Client: An arginine on a target helix lies among several of my nanobody's side chains. What should surround it? The target is a bacterial polymerase beta nucleotidyltransferase domain-containing protein.

Target sequence: MTLLQRLDRERVERREALRLEVRQQLRDVLRRLNPASEVVIFGSVAEPFHFTETSDIDLALAAEPAGLSIYQLTGLLAEEMGRPVDVILLSECRFRDRILEEGELWTLPR

Starting nanobody: QVQLVESGGGLVQVGGSLRLSCVVSGSSFESIVMGWYRQAPGKRREMVADIDEYGFAVYAGSVKGRFTISRDNAKKTSYLQMNNVKPEDTGVYYCRLNYGGLYWGQGTQVTVSS

Predicted complex (target, then binder):
Amino acid sequence: MTLLQRLDRERVERREALRLEVRQQLRDVLRRLNPASEVVIFGSVAEPFHFTETSDIDLALAAEPAGLSIYQLTGLLAEEMGRPVDVILLSECRFRDRILEEGELWTLPR
Amino acid sequence: QVQLVESGGGLVQVGGSLRLSCVVSGSSFESIVMGWYRQAPGKRREMVADIDEYGFAVYAGSVKGRFTISRDNAKKTSYLQMNNVKPEDTGVYYCRLNYGGLYWGQGTQVTVSS
């Protein structure tokens, strides 16, 4: 393994560590906010080795969140996570089937 | 020292069900994240599901609605209930524990036959 190959492998591994850390933060924030019983996480945050320091978090809901608007939820998530967050409604999304197939189902504790 | 032992693998027909178990020893079970990963020949190990101490479960899109992860703290055991299995579910299933580091079991083979 060359020096360049080793440095590249270490960079990829640091990206994966970041992704896992951000996912744990997101678990904690979602548990506190409790916007729905289930959410779908998609995009680079759901794809091993593809999440970076500049990546957004993509989240989908089946229905309007409990007790707040989509815009309020998006703002709270972005503030807590320290990065942009996109929140969409699956009922209003042309790519609903793709998101459900490729995304991860996150089931909040009761 | 932490040890994880998977069991419950075997041959299952397409559309059938199988329940995998992972028994943990040498750690406190209440404050850890338990996960299940799988690896098919020639592919990278991929996440299937995990569950934290609060019951917050995450499922890969490919298994949602078909698989259920659960845990029994009294038995220090994590379960993966696999329903409506498909040929692409074939692989070696590994239990993973995140407790001051990552710990892996030795794996249990699941083979889905048509």

Consultant: That is target Arg27, numbering sequentially along each chain rather than by an antibody scheme. The binder's CDR2 loop meets it and pairs backbones with a nearby target strand. All structures and binding effects here are model predictions, and experiments might disagree.

Client: The first round changes binder alanine 57 to methionine. Ala57 shares a backbone hydrogen bond with target Thr107. How is binding affected?

Consultant: Positively, by prediction, so this becomes the working design. Met57 keeps that bond. Elsewhere, binder Asn98 and Leu102 reach target Leu20, binder Arg96 nears the like-charged target Arg19, and binder Asp52 loses its salt bridge to Arg27. Methionine may suit strand pairing better than alanine, but these mixed changes leave the cause unclear.

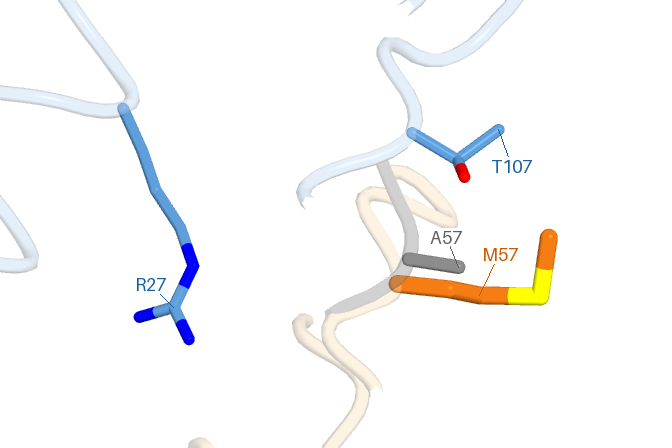
Alanine 57 to methionine near target Arg27 and Thr107, with the old side chain gray, the new one orange and target residues blue. In every panel, a dashed line is a polar contact in that particular model; only those that persist from model to model count as bonds in the text.

Client: Binder Asp52 now rests against target Arg27 and forms a salt bridge with target Arg31. Does aspartate 52 to glutamate cost us anything?

Consultant: No cost; predicted binding holds, and we keep Asp52. Glutamate retains the Arg31 bridge and hydrogen-bonds to target Gln24, but approaches the negative target Asp28, while binder Tyr54 leaves Arg31. The gains and losses may cancel.

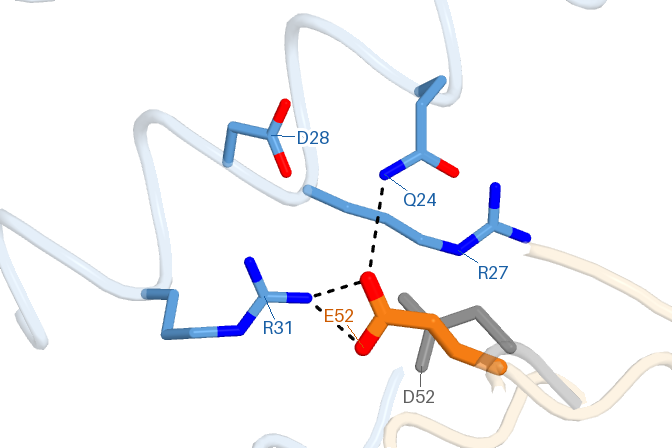
Aspartate 52 to glutamate, with target Gln24, Arg27, Asp28 and Arg31.

Client: Take aspartate 50 to tryptophan with phenylalanine 56 to isoleucine. Binder Asp50 bridges to target Arg23 and Arg27; binder Phe56 nestles among target Arg27, Leu30 and Trp106 through Pro109. What do you predict for complex formation?

Consultant: It is predicted to be strongly disfavoured, and the pair is dropped. No reliable binding arrangement emerges. Replacing a charge partner with a bulky ring could be responsible, as could reshaping position 56; the effects can't be separated.

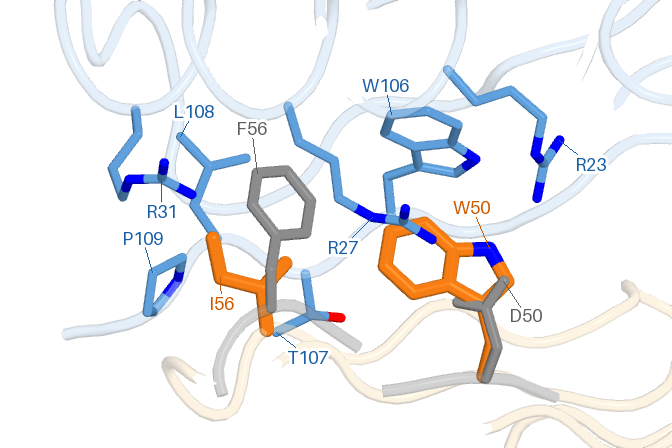
Aspartate 50 to tryptophan and phenylalanine 56 to isoleucine, laid onto the earlier pose, with target Arg23, Arg27, Arg31 and Trp106 through Pro109.

Client: Rank aspartate 50 to alanine plus tyrosine 59 to isoleucine against the working design. Binder Asp50 has those arginine bridges, and Tyr59 pairs its backbone with target Leu105.

Consultant: The working design is predicted to bind far more strongly. The variant sits differently, with Ala50 against target Pro48 and Ile59 lacking any lasting contact. Losing the acid may remove an anchor, though Ile59 could contribute.

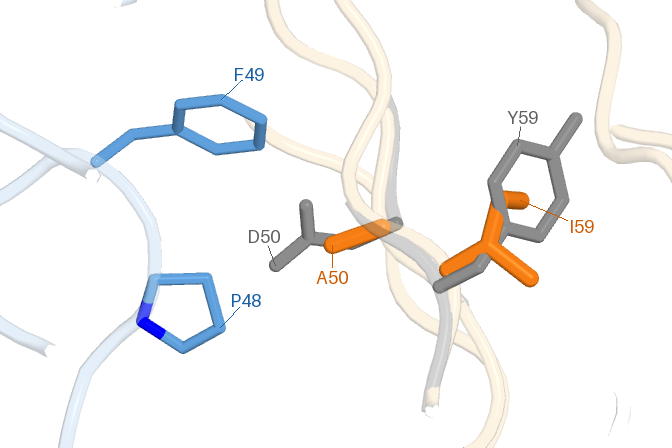
Aspartate 50 to alanine and tyrosine 59 to isoleucine, with the old binder laid onto the new pose near target Pro48 and Phe49.

Client: In CDR1, binder Val33 only grazes target Gln24 and Arg27. How does valine 33 to isoleucine affect binding?

Consultant: Favourably in the prediction, so Ile33 joins the working design. It packs against Arg27, probably because its extra carbon reaches the arginine's hydrocarbon stem. The gain comes despite lost links from binder Tyr37, Arg44 and Asp50 to target Arg19, His50 and Arg23, respectively.

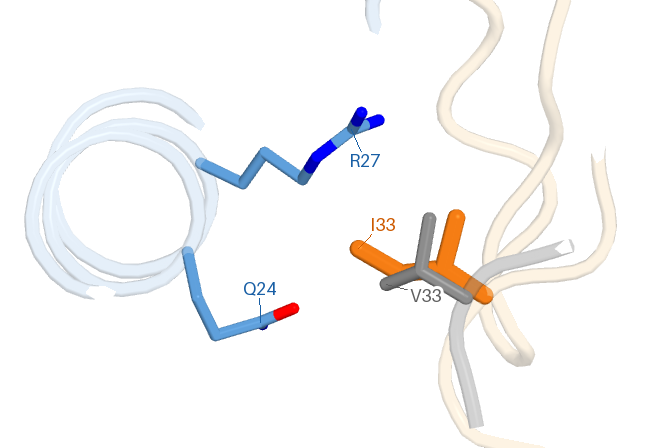
Valine 33 to isoleucine, with target Gln24 and Arg27.

Client: Binder Tyr54 lies against target Arg31 and Pro109, and Met57 now packs against target Thr107 besides bonding to its backbone. Do tyrosine 54 to lysine and methionine 57 to glutamine together cost us binding?

Consultant: Yes, much predicted binding is lost, so neither stays. Lys54 puts positive charge beside Arg31, and Gln57 merely brushes the target strand, without the backbone bond. Repulsion and weaker pairing are both plausible causes.

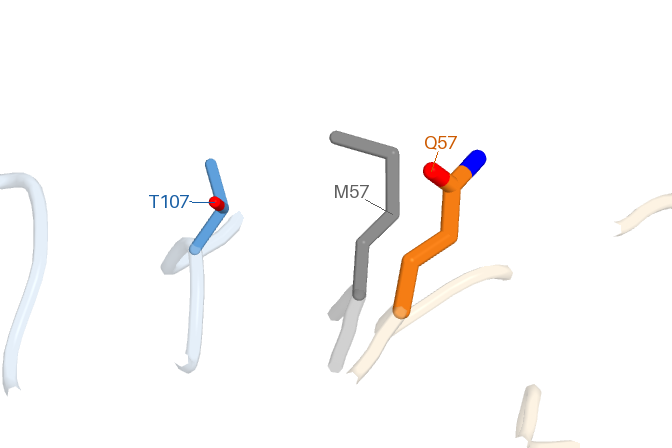
Methionine 57 to glutamine, with target Thr107.

Client: Predict the outcome of phenylalanine 56 to tryptophan with valine 58 to proline. Binder Phe56 sits between the target's helix and strand, and Val58 rests on target Glu104 and Trp106.

Consultant: Complex formation is predicted to be heavily disfavoured, and we discard both. The binder finds no dependable placement. Proline can distort a strand and tryptophan needs more room, so either might be responsible.

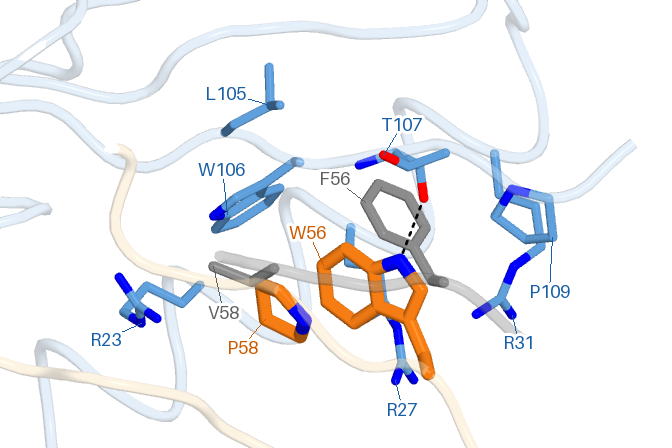
Phenylalanine 56 to tryptophan and valine 58 to proline, with target Arg23, Arg27, Arg31, Leu105, Trp106, Thr107 and Pro109.

Client: Binder Gly55 skims target Thr107 and Pro109. Which binds more strongly, glycine 55 to tyrosine or the working design?

Consultant: Neither; they look equivalent in the prediction, and Gly55 stays. Tyrosine only skims the same residues, suggesting that its ring finds little to grip.

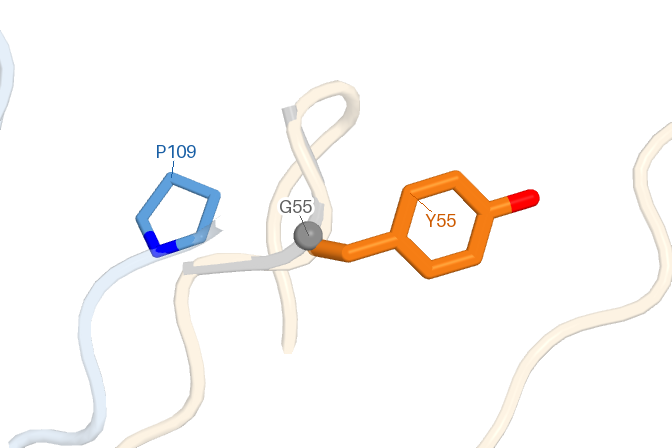
Glycine 55 to tyrosine, with target Pro109.

Client: How is binding affected by tyrosine 54 to arginine alone, replacing the binder ring against target Arg31 and Pro109?

Consultant: Negatively, by prediction, so Tyr54 stays. Arg54 bridges to target Asp28 but lies against the like-charged Arg31 and leaves Pro109. Binder Tyr37 gains contacts, while Phe56 loses target Leu30 and Met57 loses its packing on target Thr107. The new bridge apparently cannot make up for repulsion and lost packing.

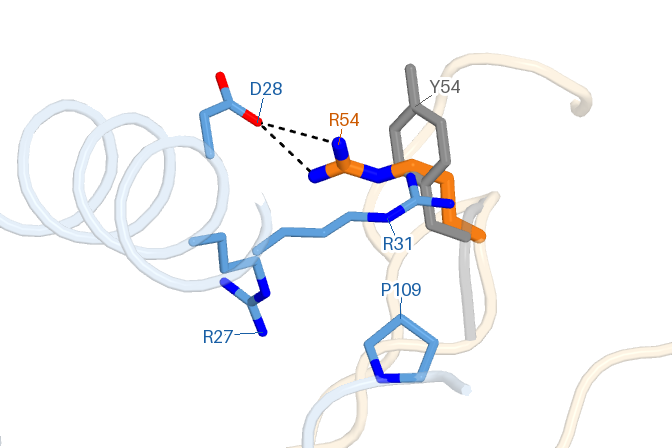
Tyrosine 54 to arginine, with target Arg27, Asp28, Arg31 and Pro109.

Client: Does tyrosine 54 to aspartate, at that same spot beside target Arg31 and Pro109, cost us anything?

Consultant: Yes, predicted binding falls, and the substitution is dropped. Asp54 forms a salt bridge with Arg31, and binder Phe56 gains a backbone hydrogen bond to target Arg27, but the Pro109 contact disappears. Since both charges fare worse, the ring's broad surface probably matters more than charge pairing.

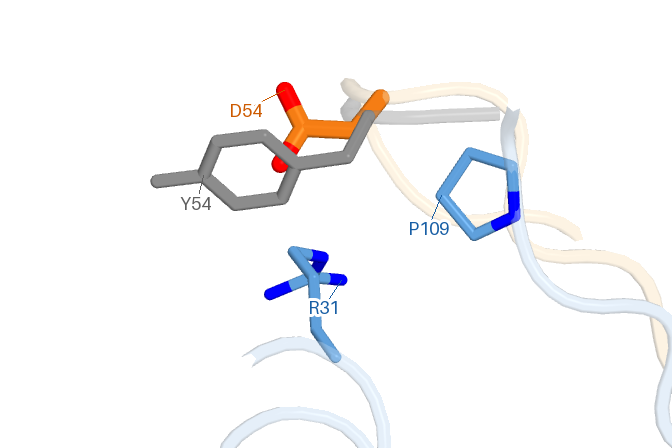
Tyrosine 54 to aspartate, with target Arg31 and Pro109.

Client: What do you predict for valine 58 to tryptophan with tyrosine 59 to tryptophan? Binder Val58 touches target Glu104 and Trp106, and Tyr59 pairs with the target Leu105 backbone.

Consultant: Complex formation is predicted to suffer badly, so neither is kept. No trustworthy arrangement appears. Large neighbouring rings may stop the strands from meeting, though neither can be blamed individually.

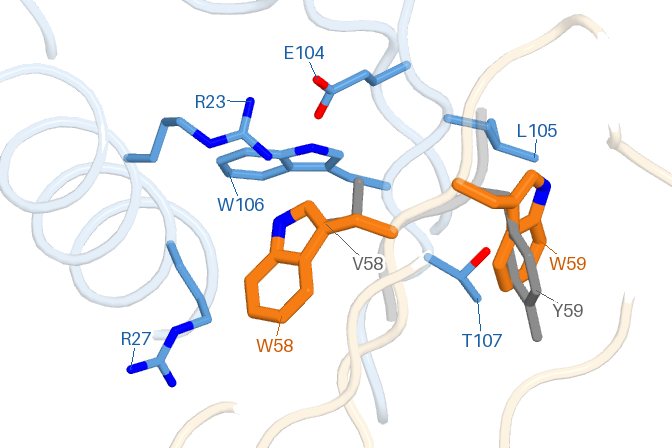
Valine 58 to tryptophan and tyrosine 59 to tryptophan, with target Arg23, Arg27 and Glu104 through Thr107.

Client: Rank tyrosine 54 to phenylalanine against the working design, whose Tyr54 contacts target Arg31 and Pro109.

Consultant: Their predicted binding is about equal, and we retain tyrosine. Phe54 preserves both contacts, which suggests that the ring does the work and the hydroxyl is dispensable.

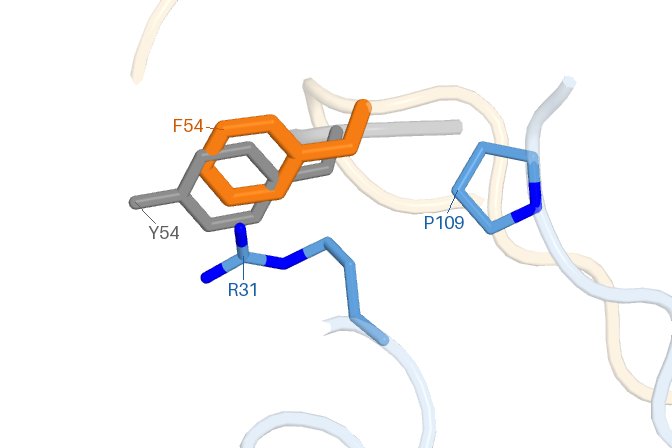
Tyrosine 54 to phenylalanine, with target Arg31 and Pro109.

Client: Binder Ile32, in CDR1, has no persistent target contact. How does isoleucine 32 to methionine affect binding?

Consultant: It doesn't, really, according to the prediction, so Ile32 remains. Methionine makes no lasting contact either, which probably explains the tie.

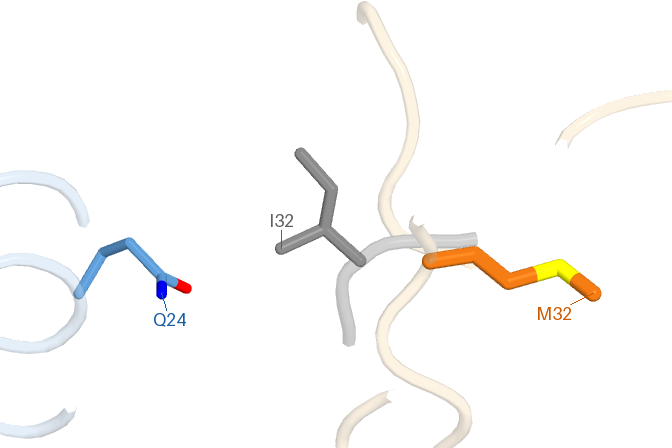
Isoleucine 32 to methionine, with target Gln24.

Client: Does phenylalanine 56 to tryptophan alone cost us anything? Binder Phe56 touches target Arg27, Leu30 and Trp106 through Pro109.

Consultant: Yes, the predicted loss is large, and we keep Phe56. Tryptophan retains those neighbours, adds target Arg31 and hydrogen-bonds to the target Thr107 backbone. Binder Tyr37 and Asp50 also gain contacts. However, binder Tyr54 loses target Pro109, and Met57 no longer packs on Thr107. The larger ring may crowd the loop out of its fit, although the contacts alone don't explain so steep a drop.

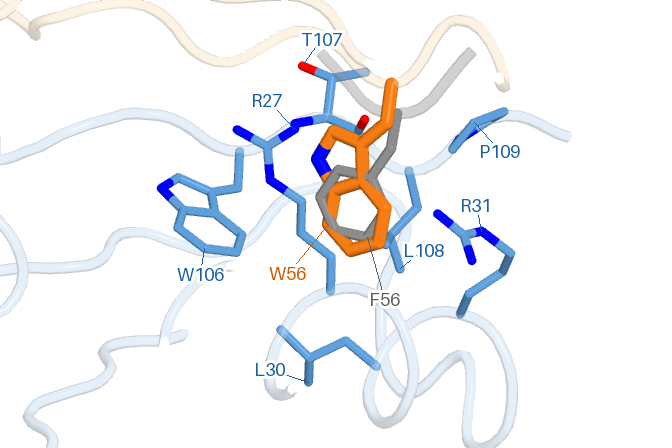
Phenylalanine 56 to tryptophan, with target Arg27, Leu30, Arg31 and Trp106 through Pro109.

Client: Predict the outcome of serine 28 to valine with phenylalanine 56 to leucine. Binder Ser28 has no regular target contact, while Phe56 occupies that space between helix and strand.

Consultant: Complex formation is predicted to be favoured, and both enter the working design. Leu56 touches only target Arg27, Leu108 and Pro109, and Val28 makes no lasting contact. Binder Asp52 regains its bridge to Arg27, while Tyr54 loses Pro109. A smaller side chain may let the loop settle around the arginine, but an indirect effect of Val28 can't be excluded.

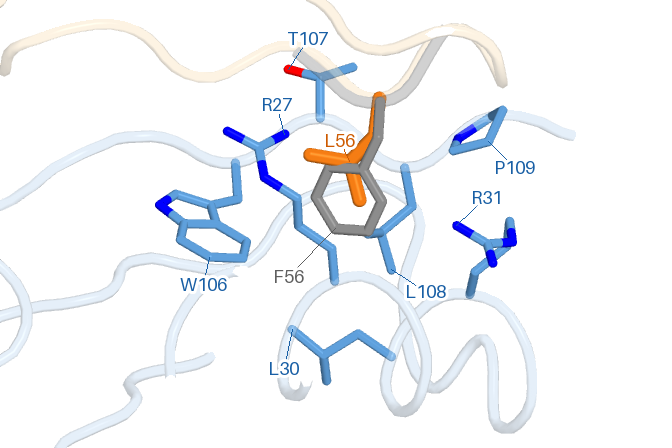
Phenylalanine 56 to leucine, with target Arg27, Leu30, Arg31 and Trp106 through Pro109.

Client: Binder Asp50 bridges to target Arg27. Which binds more strongly, aspartate 50 to glutamate or the working design?

Consultant: They appear evenly matched in the prediction, so Asp50 stays. Glu50 makes the same salt bridge, suggesting that charge matters more here than exact length.

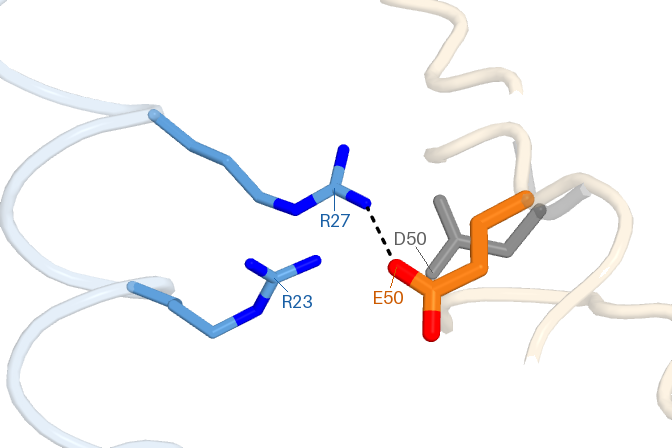
Aspartate 50 to glutamate, with target Arg23 and Arg27.

Client: How is binding affected by tyrosine 59 to aspartate, where the binder pairs with the target Leu105 backbone?

Consultant: Hardly at all, by prediction, and Tyr59 stays. Asp59 keeps the bond, though binder Lys64 stops packing on target Leu100. A backbone interaction needs no ring, which likely explains the tolerance.

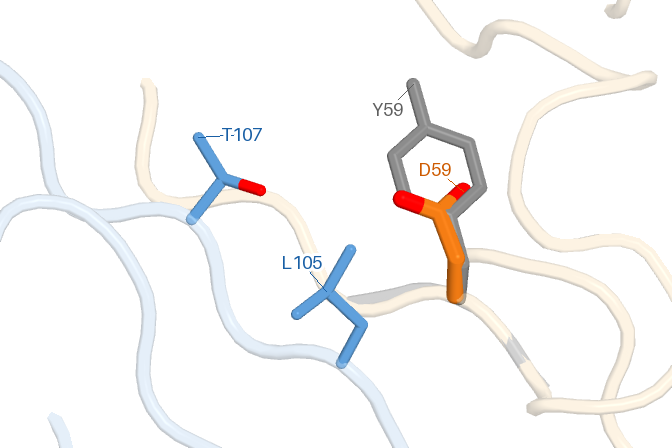
Tyrosine 59 to aspartate, with target Leu105 and Thr107.

Client: Which design comes out best overall?

Consultant: The one carrying serine 28 to valine, valine 33 to isoleucine, phenylalanine 56 to leucine and alanine 57 to methionine. It is predicted to bind far better than the starting nanobody, with a confidently modelled interface.

Final sequence: QVQLVESGGGLVQVGGSLRLSCVVSGSVFESIIMGWYRQAPGKRREMVADIDEYGLMVYAGSVKGRFTISRDNAKKTSYLQMNNVKPEDTGVYYCRLNYGGLYWGQGTQVTVSS

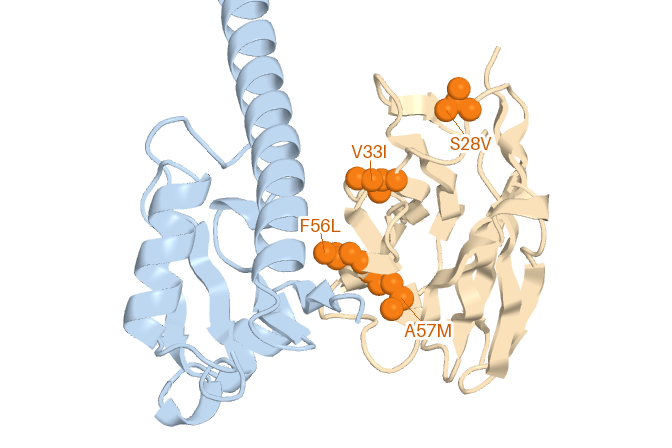
The final complex, with the target pale blue, the binder pale orange and side chains that differ from the start as orange spheres.

Client: So what does this target want from a binder?

Consultant: The predictions favour surrounding target Arg27 with both charge and packing: acids at binder positions 50 and 52, isoleucine at 33 and a moderately sized hydrophobic residue at 56. Leucine there is in the best design, though it arrives together with Val28. Binder position 54 prefers tyrosine or phenylalanine against target Arg31.

They also favour intact backbone pairing from binder Met57, Tyr59 and Gly61 to target Thr107, Leu105 and Gly103. Alongside, binder Val58 packs on target Glu104 and Trp106, binder Met47 on Glu104, and binder Lys64 on target Leu100 and Leu105. Binder positions 32, 55 and 59 tolerate the single substitutions tried.

The predictions argue against tryptophan at binder position 56 and a charged residue at 54. Removing the acid at 50, or putting proline or tryptophan at 58, also looks risky, though that evidence comes only from paired substitutions.